Designing a small helical binder for a DUF1425 domain

How does a helix grip a strand? The backbone at a strand's edge offers hydrogen-bonding groups, but a helix has spent most of its own internally and must answer largely with side chains. Our site, on the DUF1425 domain-containing protein from Truepera sp., posed that problem with a run of strands and loops where tryptophans and aliphatic groups lay among serines and acids.

The target sequence: MPLAISRTLAGLALLALSSCAFTYLPLIPEARTLPPSLDLRGSVGLIQDGDSLALHLTLREVPAADWLAVQWYDPNNRIVASESIWLDPSSAGATRVLFLPAEATWQPGLWRAVVSFQGQVVRQFSLAVEAG

The 94-residue starting binder: NEEFKKIIDKLIKELRKKIKDFDGDPKKMVKEVKKLLKKAAAEAEGDPEAAKMLRAFEKFLDNLRFLSSKQFKKSLKQMLKQLIKALEAKKKKQ

Predicted structure:
């Protein structure tokens, strides 16, 4: 009985995680095939900046002119802000710093920044903020 | 060229007005902004990068549907400011 209940609860938890994953799919399906993507290798990612966050992105290569988009997720897995920056190939080599908008409610837990380019998720950055 | 600059100037003026006067329903504002972007993108076909910028931005507005009403309003204003910045930069490059 306990093992069957555990498998049922694990199955429900996986479905819940799958529901959260569907939040990202609208950013990907637009382009069913993956074109050459924005190269963010070596990016520092999320850093805590007081009672907020900064996202540090290193733009190694920008394959085409398009919008860089960042969706900020709070520890309750809710999108709390959306930001966009127009990039072109001359943006390559730069570091961009984006800040969690001030209206977001600061709280401990797992924060995420989902970065997309050309309608596709390129990378997700996360940072676990400690309760203090 | 001159016709392109007029299109961009008109769009920037209308976007700034939406940002300044925004006290209404964010969903209605998104609909109005989408109409402006569609018209400007069609008129800007002579500059494929500008047309792409406008059409891609229009699709980005759909991502706002996941935000709370307060966050929706703030993100919408910030995204429109970034669009204006990109349009001004594009106009300067000619």
């Amino acid at each position: 009985m306990p093992l069957a209940i555990s498998r049922t609860l694990a199955g429900l938890a996986l479905l819940a995680l799958s529901s959260c994953a569907f939040t990202y799919l609208p950013l990907i399906p637009e382009a069913r095939t993956l074109p050459p993507s924005l190269d963010l290798r070596g990016s520092v990612g999320l850093i805590q900046d007081g009672d907020s966050l900064a996202l540090h992105l290193t733009l190694r290569e920008v394959p085409a002119a398009d919008w860089l988009a960042v969706q900020w997720y709070d520890p309750n897995n809710r999108i709390v802000a959306s930001e966009s920056i127009w990039l072109d190939p001359s943006s390559a080599g730069a570091t961009r710093v984006l800040f969690l908008p001030a209206e977001a409610t600061w709280q401990p837990g797992l924060w995420r920044a989902v970065v997309s380019f050309q309608g596709q998720v390129v990378r997700q950055f996360s940072l676990a903020v400690e309760a203090g | 060229n001159e016709e392109f600059k007029k299109i961009i100037d008109k769009l920037i003026k209308e976007l700034r007005k939406k940002i300044k006067d925004f006290d209404g329903d964010p969903k209605k504002m998104v609909k109005e902004v989408k109409k402006l972007l569609k018209k400007a993108a069609a008129e800007a076909e002579g500059d494929p990068e500008a047309a792409k910028m406008l059409r891609a931005f229009e699709k980005f507005l759909d991502n706002l549907r996941f935000l709370s009403s307060k966050q929706f309003k703030k993100s919408l204003k910030q995204m429109l400011k970034q669009l204006i910045k990109a349009l001004e930069a594009k106009k300067k490059k000619q």

The structures and binding outcomes here were all computed, and nothing was measured at the bench. The binder faced the target with its third helix, its fourth helix and the loop between them. At each step, a script mutated the best design so far, which we will call the reference. Every mutation was in the binder.

We began with F60→V, and in the model it appeared to leave the binder far better at binding. On the third helix, the phenylalanine had rested against target W67, A69 and S84. Valine kept only W67, while binder Q82 settled against S84 and binder E49 lost its hydrogen bond to target W86. Perhaps the large ring had crowded the interface. This became the reference.

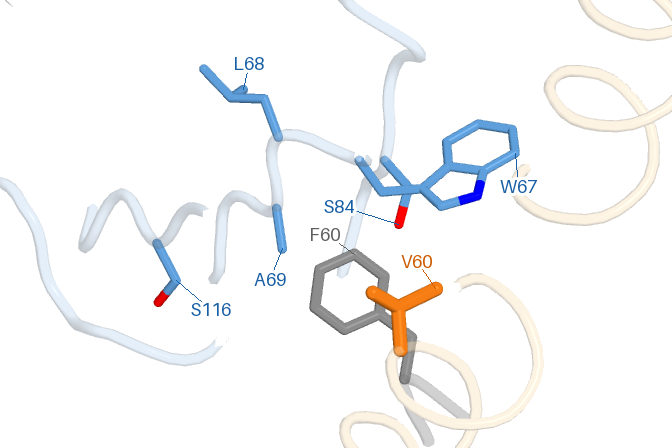
F60→V near target W67, A69 and S84, with the old side chain in gray, the new one in orange and target residues in blue. These views use one predicted model apiece and draw its polar contacts as dashes; some don't hold up in repeat predictions, and the text doesn't count them.

Next came F66→M, S68→Q and L83→H, whose predicted effect on binding was a large reduction. The model could not place this variant reliably. In the reference, loop residue F66 had touched target I79, S68 had no lasting partner, and L83, on the fourth helix, had lain against target W67. A polar histidine may have suited that ring poorly, but we could not separate the mutations.

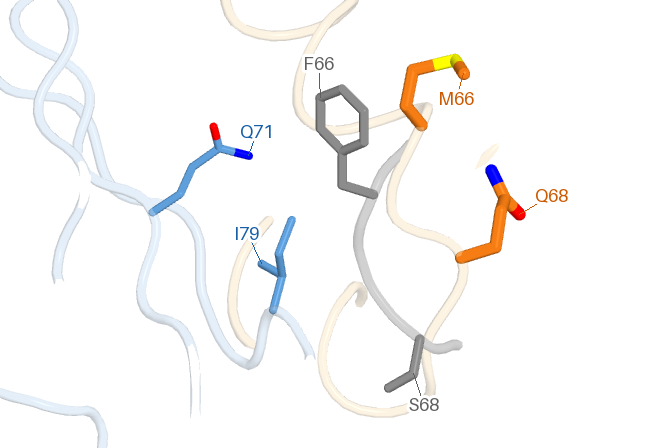
F66→M and S68→Q near target Q71 and I79, overlaid on the earlier design's pose.

Q82→N probably made no difference to modelled binding. This fourth-helix glutamine had leaned on target S84, and the shorter amide hydrogen-bonded to that residue's backbone instead. Binder N63 also gained a bond to target Q71. New hydrogen bonds need not pay, since they replace bonds to water, and the reference stood.

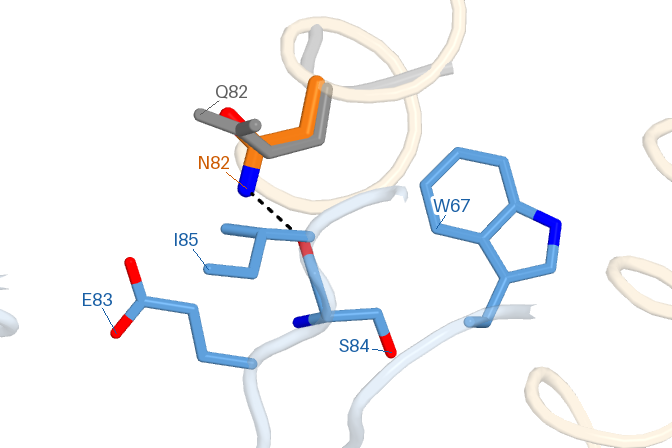
Q82→N beside target E83, S84 and I85.

When M53→I, V60→N, L67→S and Q82→L went in, what we got was a steep decline in predicted binding. No trustworthy complex emerged. Binder M53 had lain against both target W67 and W86, and the binder's loop residue L67 had covered target I79, V80 and A81. Turning V60 and L67 polar plausibly weakened the hydrophobic contact.

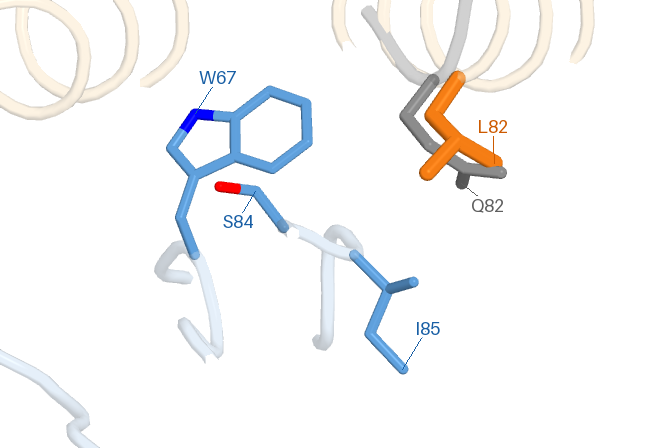
Q82→L near target W67, S84 and I85, superimposed on the earlier pose.

In the model, L67→F, K74→I, A86→V and K93→R appeared to leave binding far worse. The new phenylalanine extended to target S82, the valine added target W67 to its contact with W86, and the isoleucine stayed on target E103. But arginine dropped the salt bridge to target D88, and binder F66 and Q82 slipped off their partners. The added bulk may have disturbed the fit.

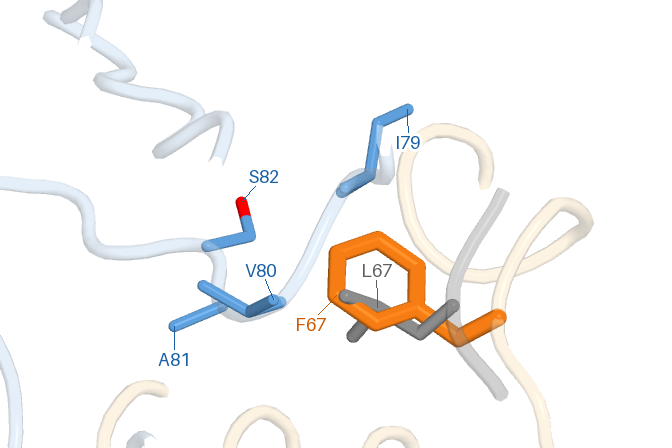
L67→F against target I79, V80, A81 and S82.

Judged against the reference, F57→H, V60→A and F66→Y brought a large predicted reduction in binding. The variant's position on the target was uncertain. Binder F57 and V60 had both pressed on target W67, so making one polar and shrinking the other may have left that ring poorly covered.

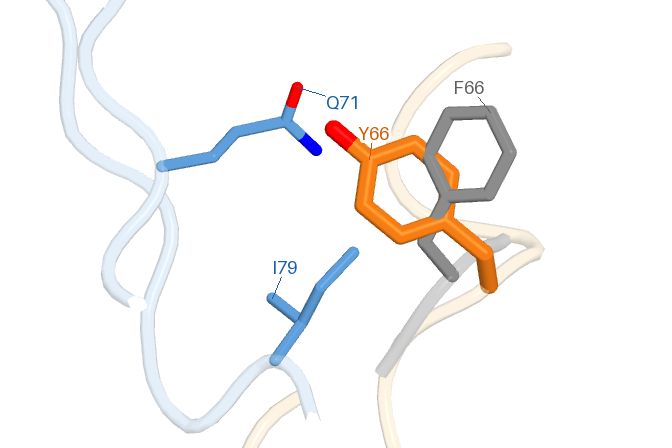
F66→Y near target Q71 and I79, laid over the earlier pose.

K52→H, F66→P and S75→N probably impaired binding, according to the prediction. On the third helix, histidine traded lysine's bond to the target A65 backbone for one to D66. Proline let go of target I79. On the fourth helix, asparagine kept serine's bond to the target S82 backbone but also pressed on A81 and S82. Neighboring binder residues lost contact with A81, V80 and S84, as though nudged away.

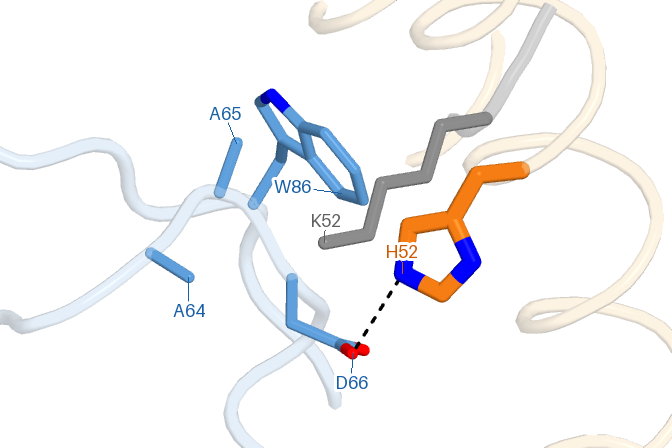
K52→H among target A64, A65, D66 and W86.

With K93→A, we got no shift in computed binding, although the salt bridge to target D88 disappeared. That pair, near the binder's tail, presumably contributed little, as is common for charges exposed to water. The reference kept its lysine.

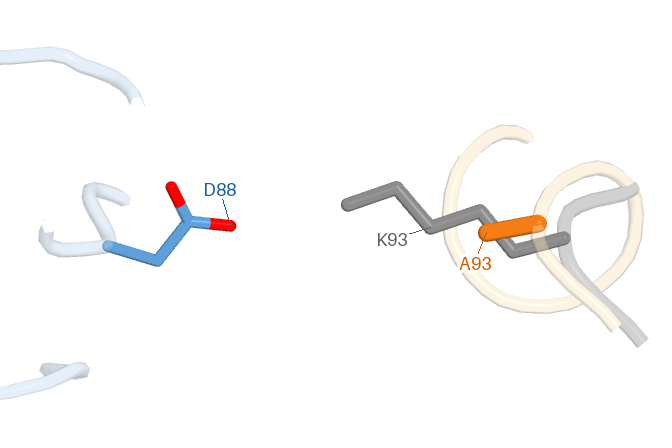
K93→A near target D88.

E49→M, A56→L, L67→E and M79→I appeared to leave the modelled binder far worse at binding. No dependable arrangement was found. One suspect was the glutamate, which put a charge where leucine had covered target I79, V80 and A81. Another was the larger side chain at 56, where alanine had just grazed target D66 and W67.

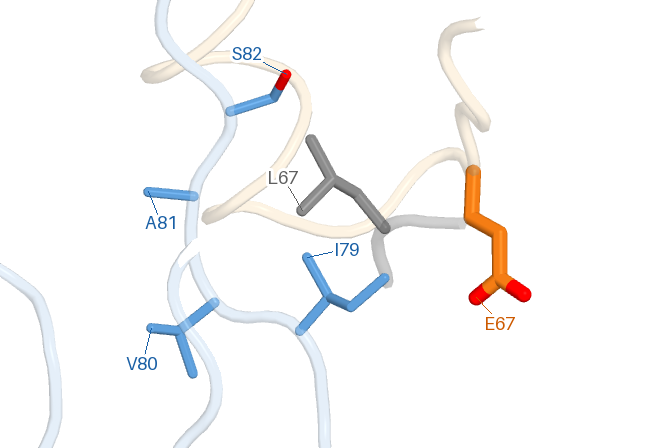
L67→E near target I79, V80, A81 and S82, overlaid on the earlier pose.

The predicted effect of Q71→L, K74→A and Q78→N, all on the fourth helix, was an improvement. Leucine retained glutamine's contact with target V80 and also reached E103. Alanine still touched E103, and the asparagine brushed target P101. Leucine is a natural neighbor for valine, though the credit belonged to the set. All three entered the reference.

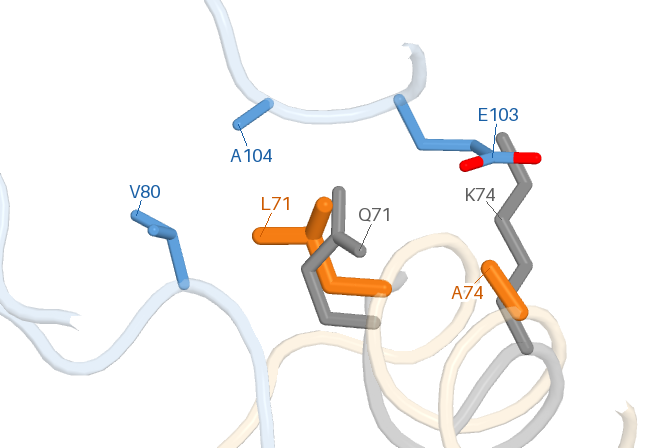
Q71→L and K74→A facing target V80, E103 and A104.

S75→T probably impaired binding severely, going by the model. Threonine adds just a methyl group, yet the hydrogen bond to the target S82 backbone vanished, and binder M79 and Q82 lost their contacts with S82 and S84. A salt bridge gained between binder K52 and target D66 did not compensate. The helix apparently ran too close to the strand here for a branched side chain.

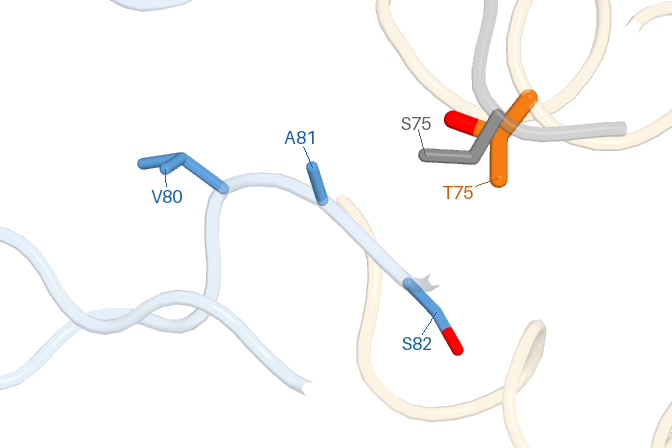
S75→T beside target V80, A81 and S82.

Introducing E49→M, V60→E and N63→A on the third helix gave no shift in predicted binding. Methionine kept the contacts with target A65 and W86 while removing a negative charge near D88. The new glutamate lay on target W67 and hydrogen-bonded to S84, whereas alanine loosened the contact with target Q71. Gains and losses may have canceled, and nothing was kept.

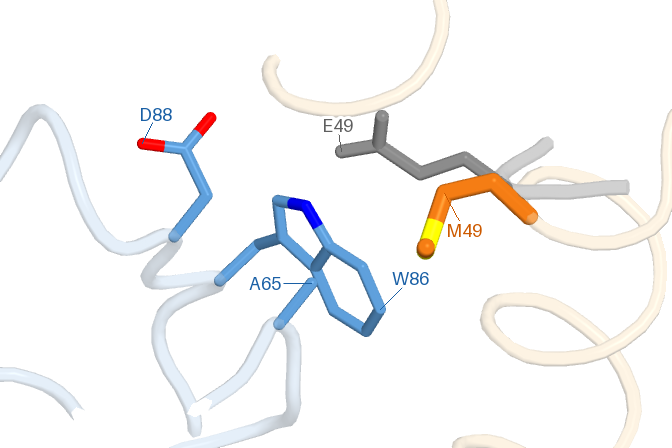
E49→M near target A65, W86 and D88.

In the model, K52→H alone appeared to leave binding no better or worse. Histidine preserved the bond to the target A65 backbone and added one to D66. Either side chain seemed adequate at this polar spot, and the reference was unchanged.

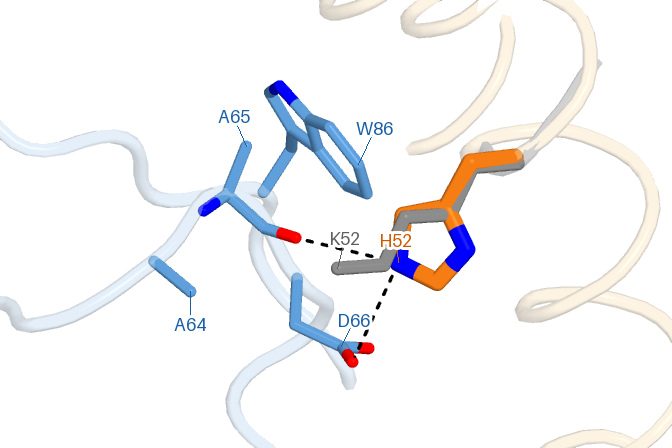
K52→H next to target A65, D66 and W86.

The computed effect of K13→R, E49→V and A56→G was neutral. Position 13, on the first helix, had no steady target partner. Valine only skimmed target W86 and glycine only skimmed W67, while binder K52 and K70 engaged target D66 and E103. Close packing at 49 looked dispensable, at least in this combination, and we stayed with the reference.

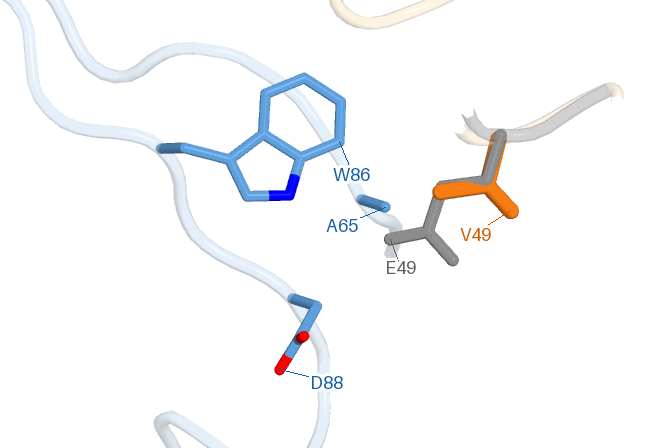
E49→V near target A65, W86 and D88.

K52→H, F66→P, M79→N and Q82→N probably improved binding, the model suggested. Histidine bonded to target A65 and D66 and touched W86, and this time proline held on to target I79. Where methionine had simply rested on target S82, N79 hydrogen-bonded to the backbone of S82 and S84. N82 bonded to target E83 and the S84 backbone. Amides can both donate and accept hydrogen bonds, which suits an exposed strand. Since the mutations at 52 and 82 had been neutral alone on earlier references, N79 was an attractive but unproven explanation. All four were carried forward.

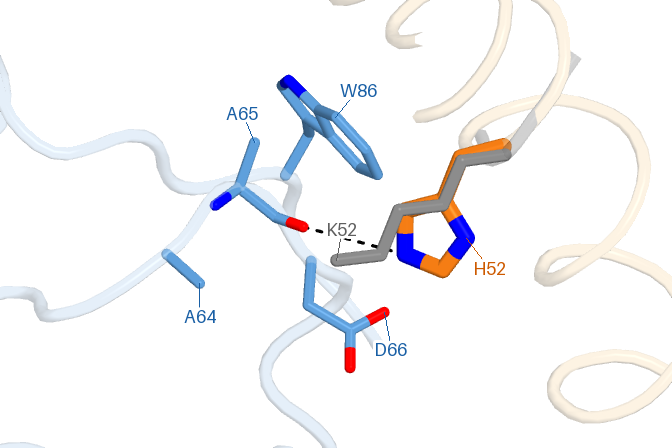
K52→H with target A64, A65, D66 and W86.

With M53→D, L71→G, L83→Q and A86→L, we got a sharp decline in predicted binding. The model settled on no convincing complex. Polar groups had replaced the binder's M53 and L83 beside target W67, glycine had removed the side chain covering target V80, and leucine had added bulk by target W86. Any of these could have hurt.

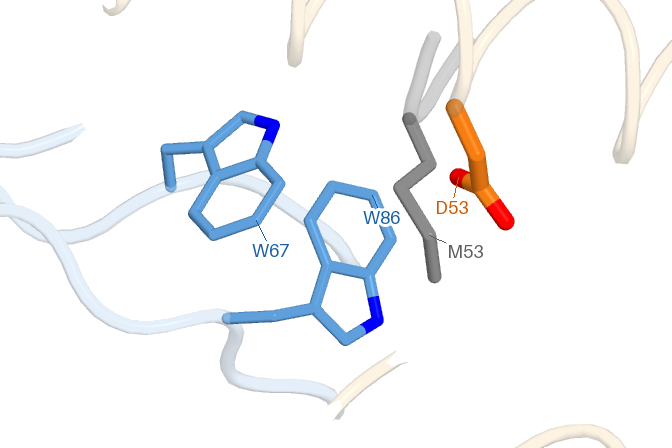
M53→D near target W67 and W86, superimposed on the earlier pose.

A56→L, V60→L, S75→R and K93→P appeared, in the model, to leave binding far worse. Arginine still bonded to target S82, but serine's bond to the backbone was gone. L56 pressed on target D66 and W86, while binder E49 and H52 lost their hold on target A65. L60 gave up target S84, and proline gave up the D88 salt bridge. The larger side chains may have wedged the surfaces apart.

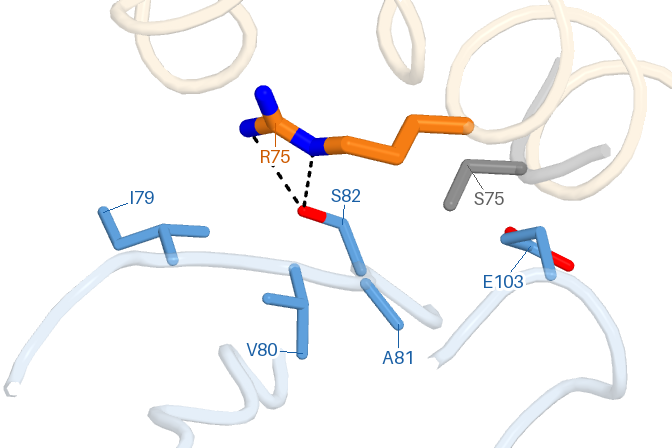
S75→R near target V80, A81, S82 and E103.

Against the reference, the predicted effect of N63→Q, L67→T and N79→K was a reduction in binding. Threonine lost leucine's whole patch on target I79, V80 and A81, and glutamine found no steady partner. Lysine still bonded to target S82 and S84, though the backbone bonds were lost. Both the hydrophobic cover and the strand pairing seemed to have suffered.

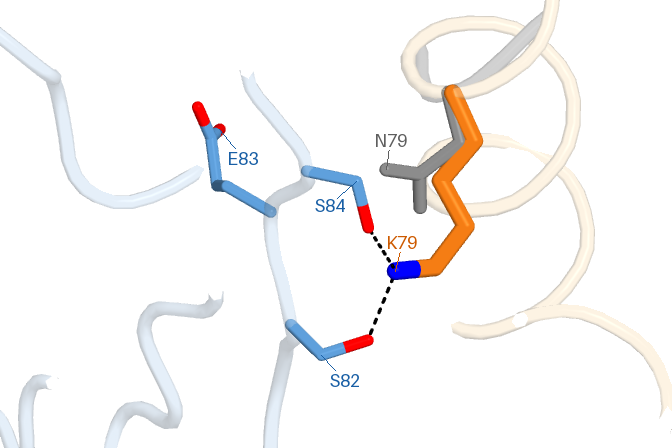
N79→K beside target S82, E83 and S84.

M53→V, L67→A and S75→V probably impaired modelled binding greatly. V53 kept methionine's contacts with target W67 and W86, including the bond from its own backbone. Alanine, however, scarcely reached target I79 and V80, and V75 had no hydroxyl for the target S82 backbone. Those losses offered the likelier explanation.

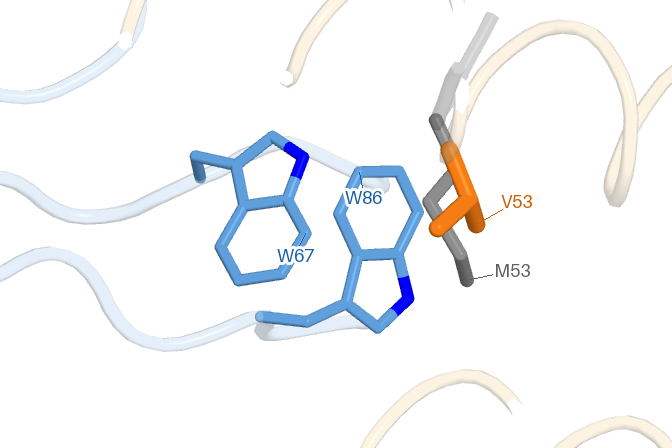
M53→V against target W67 and W86.

The best design overall combined F60→V, Q71→L, K74→A, Q78→N, K52→H, F66→P, M79→N and Q82→N. It was predicted to bind far better than the start, with a confidently modelled interface.

Its sequence: NEEFKKIIDKLIKELRKKIKDFDGDPKKMVKEVKKLLKKAAAEAEGDPEAAHMLRAFEKVLDNLRPLSSKLFKASLKNNLKNLIKALEAKKKKQ

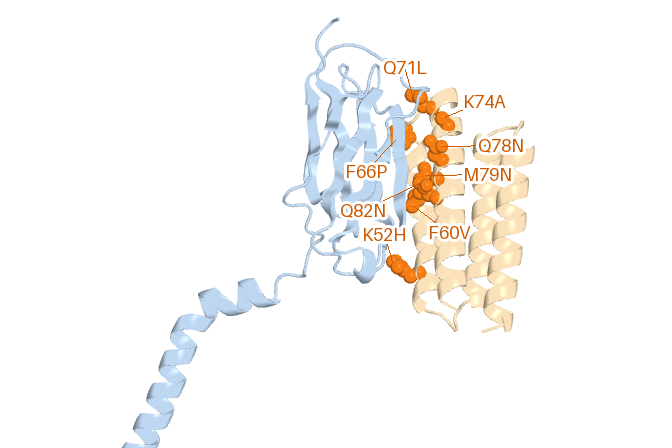
The final complex, with the target in pale blue, the binder in pale orange and side chains that differ from the start as orange spheres.

So what did this target want? The predictions favored nonpolar cover for its W67 and W86, supplied by binder M53, F57, L83 and a small A86, with valine preferred to phenylalanine at 60. They favored leucines at binder 67 and 71 over the target's I79 to A81 patch. Along the target strand from S82 to S84, they favored short polar side chains that reached the backbone: serine at 75 and, as part of a group, asparagines at 79 and 82. Binder positions 49, 52 and 93 were more forgiving.

The clearest thing to avoid was branching at binder 75, where a single methyl was costly in the model. Every variant that replaced binder L67, enlarged 56 or 86, or put polar groups at 53, 57 or 83 also fared worse, though always alongside other mutations. Throughout, the predictions favored a close fit over added bulk.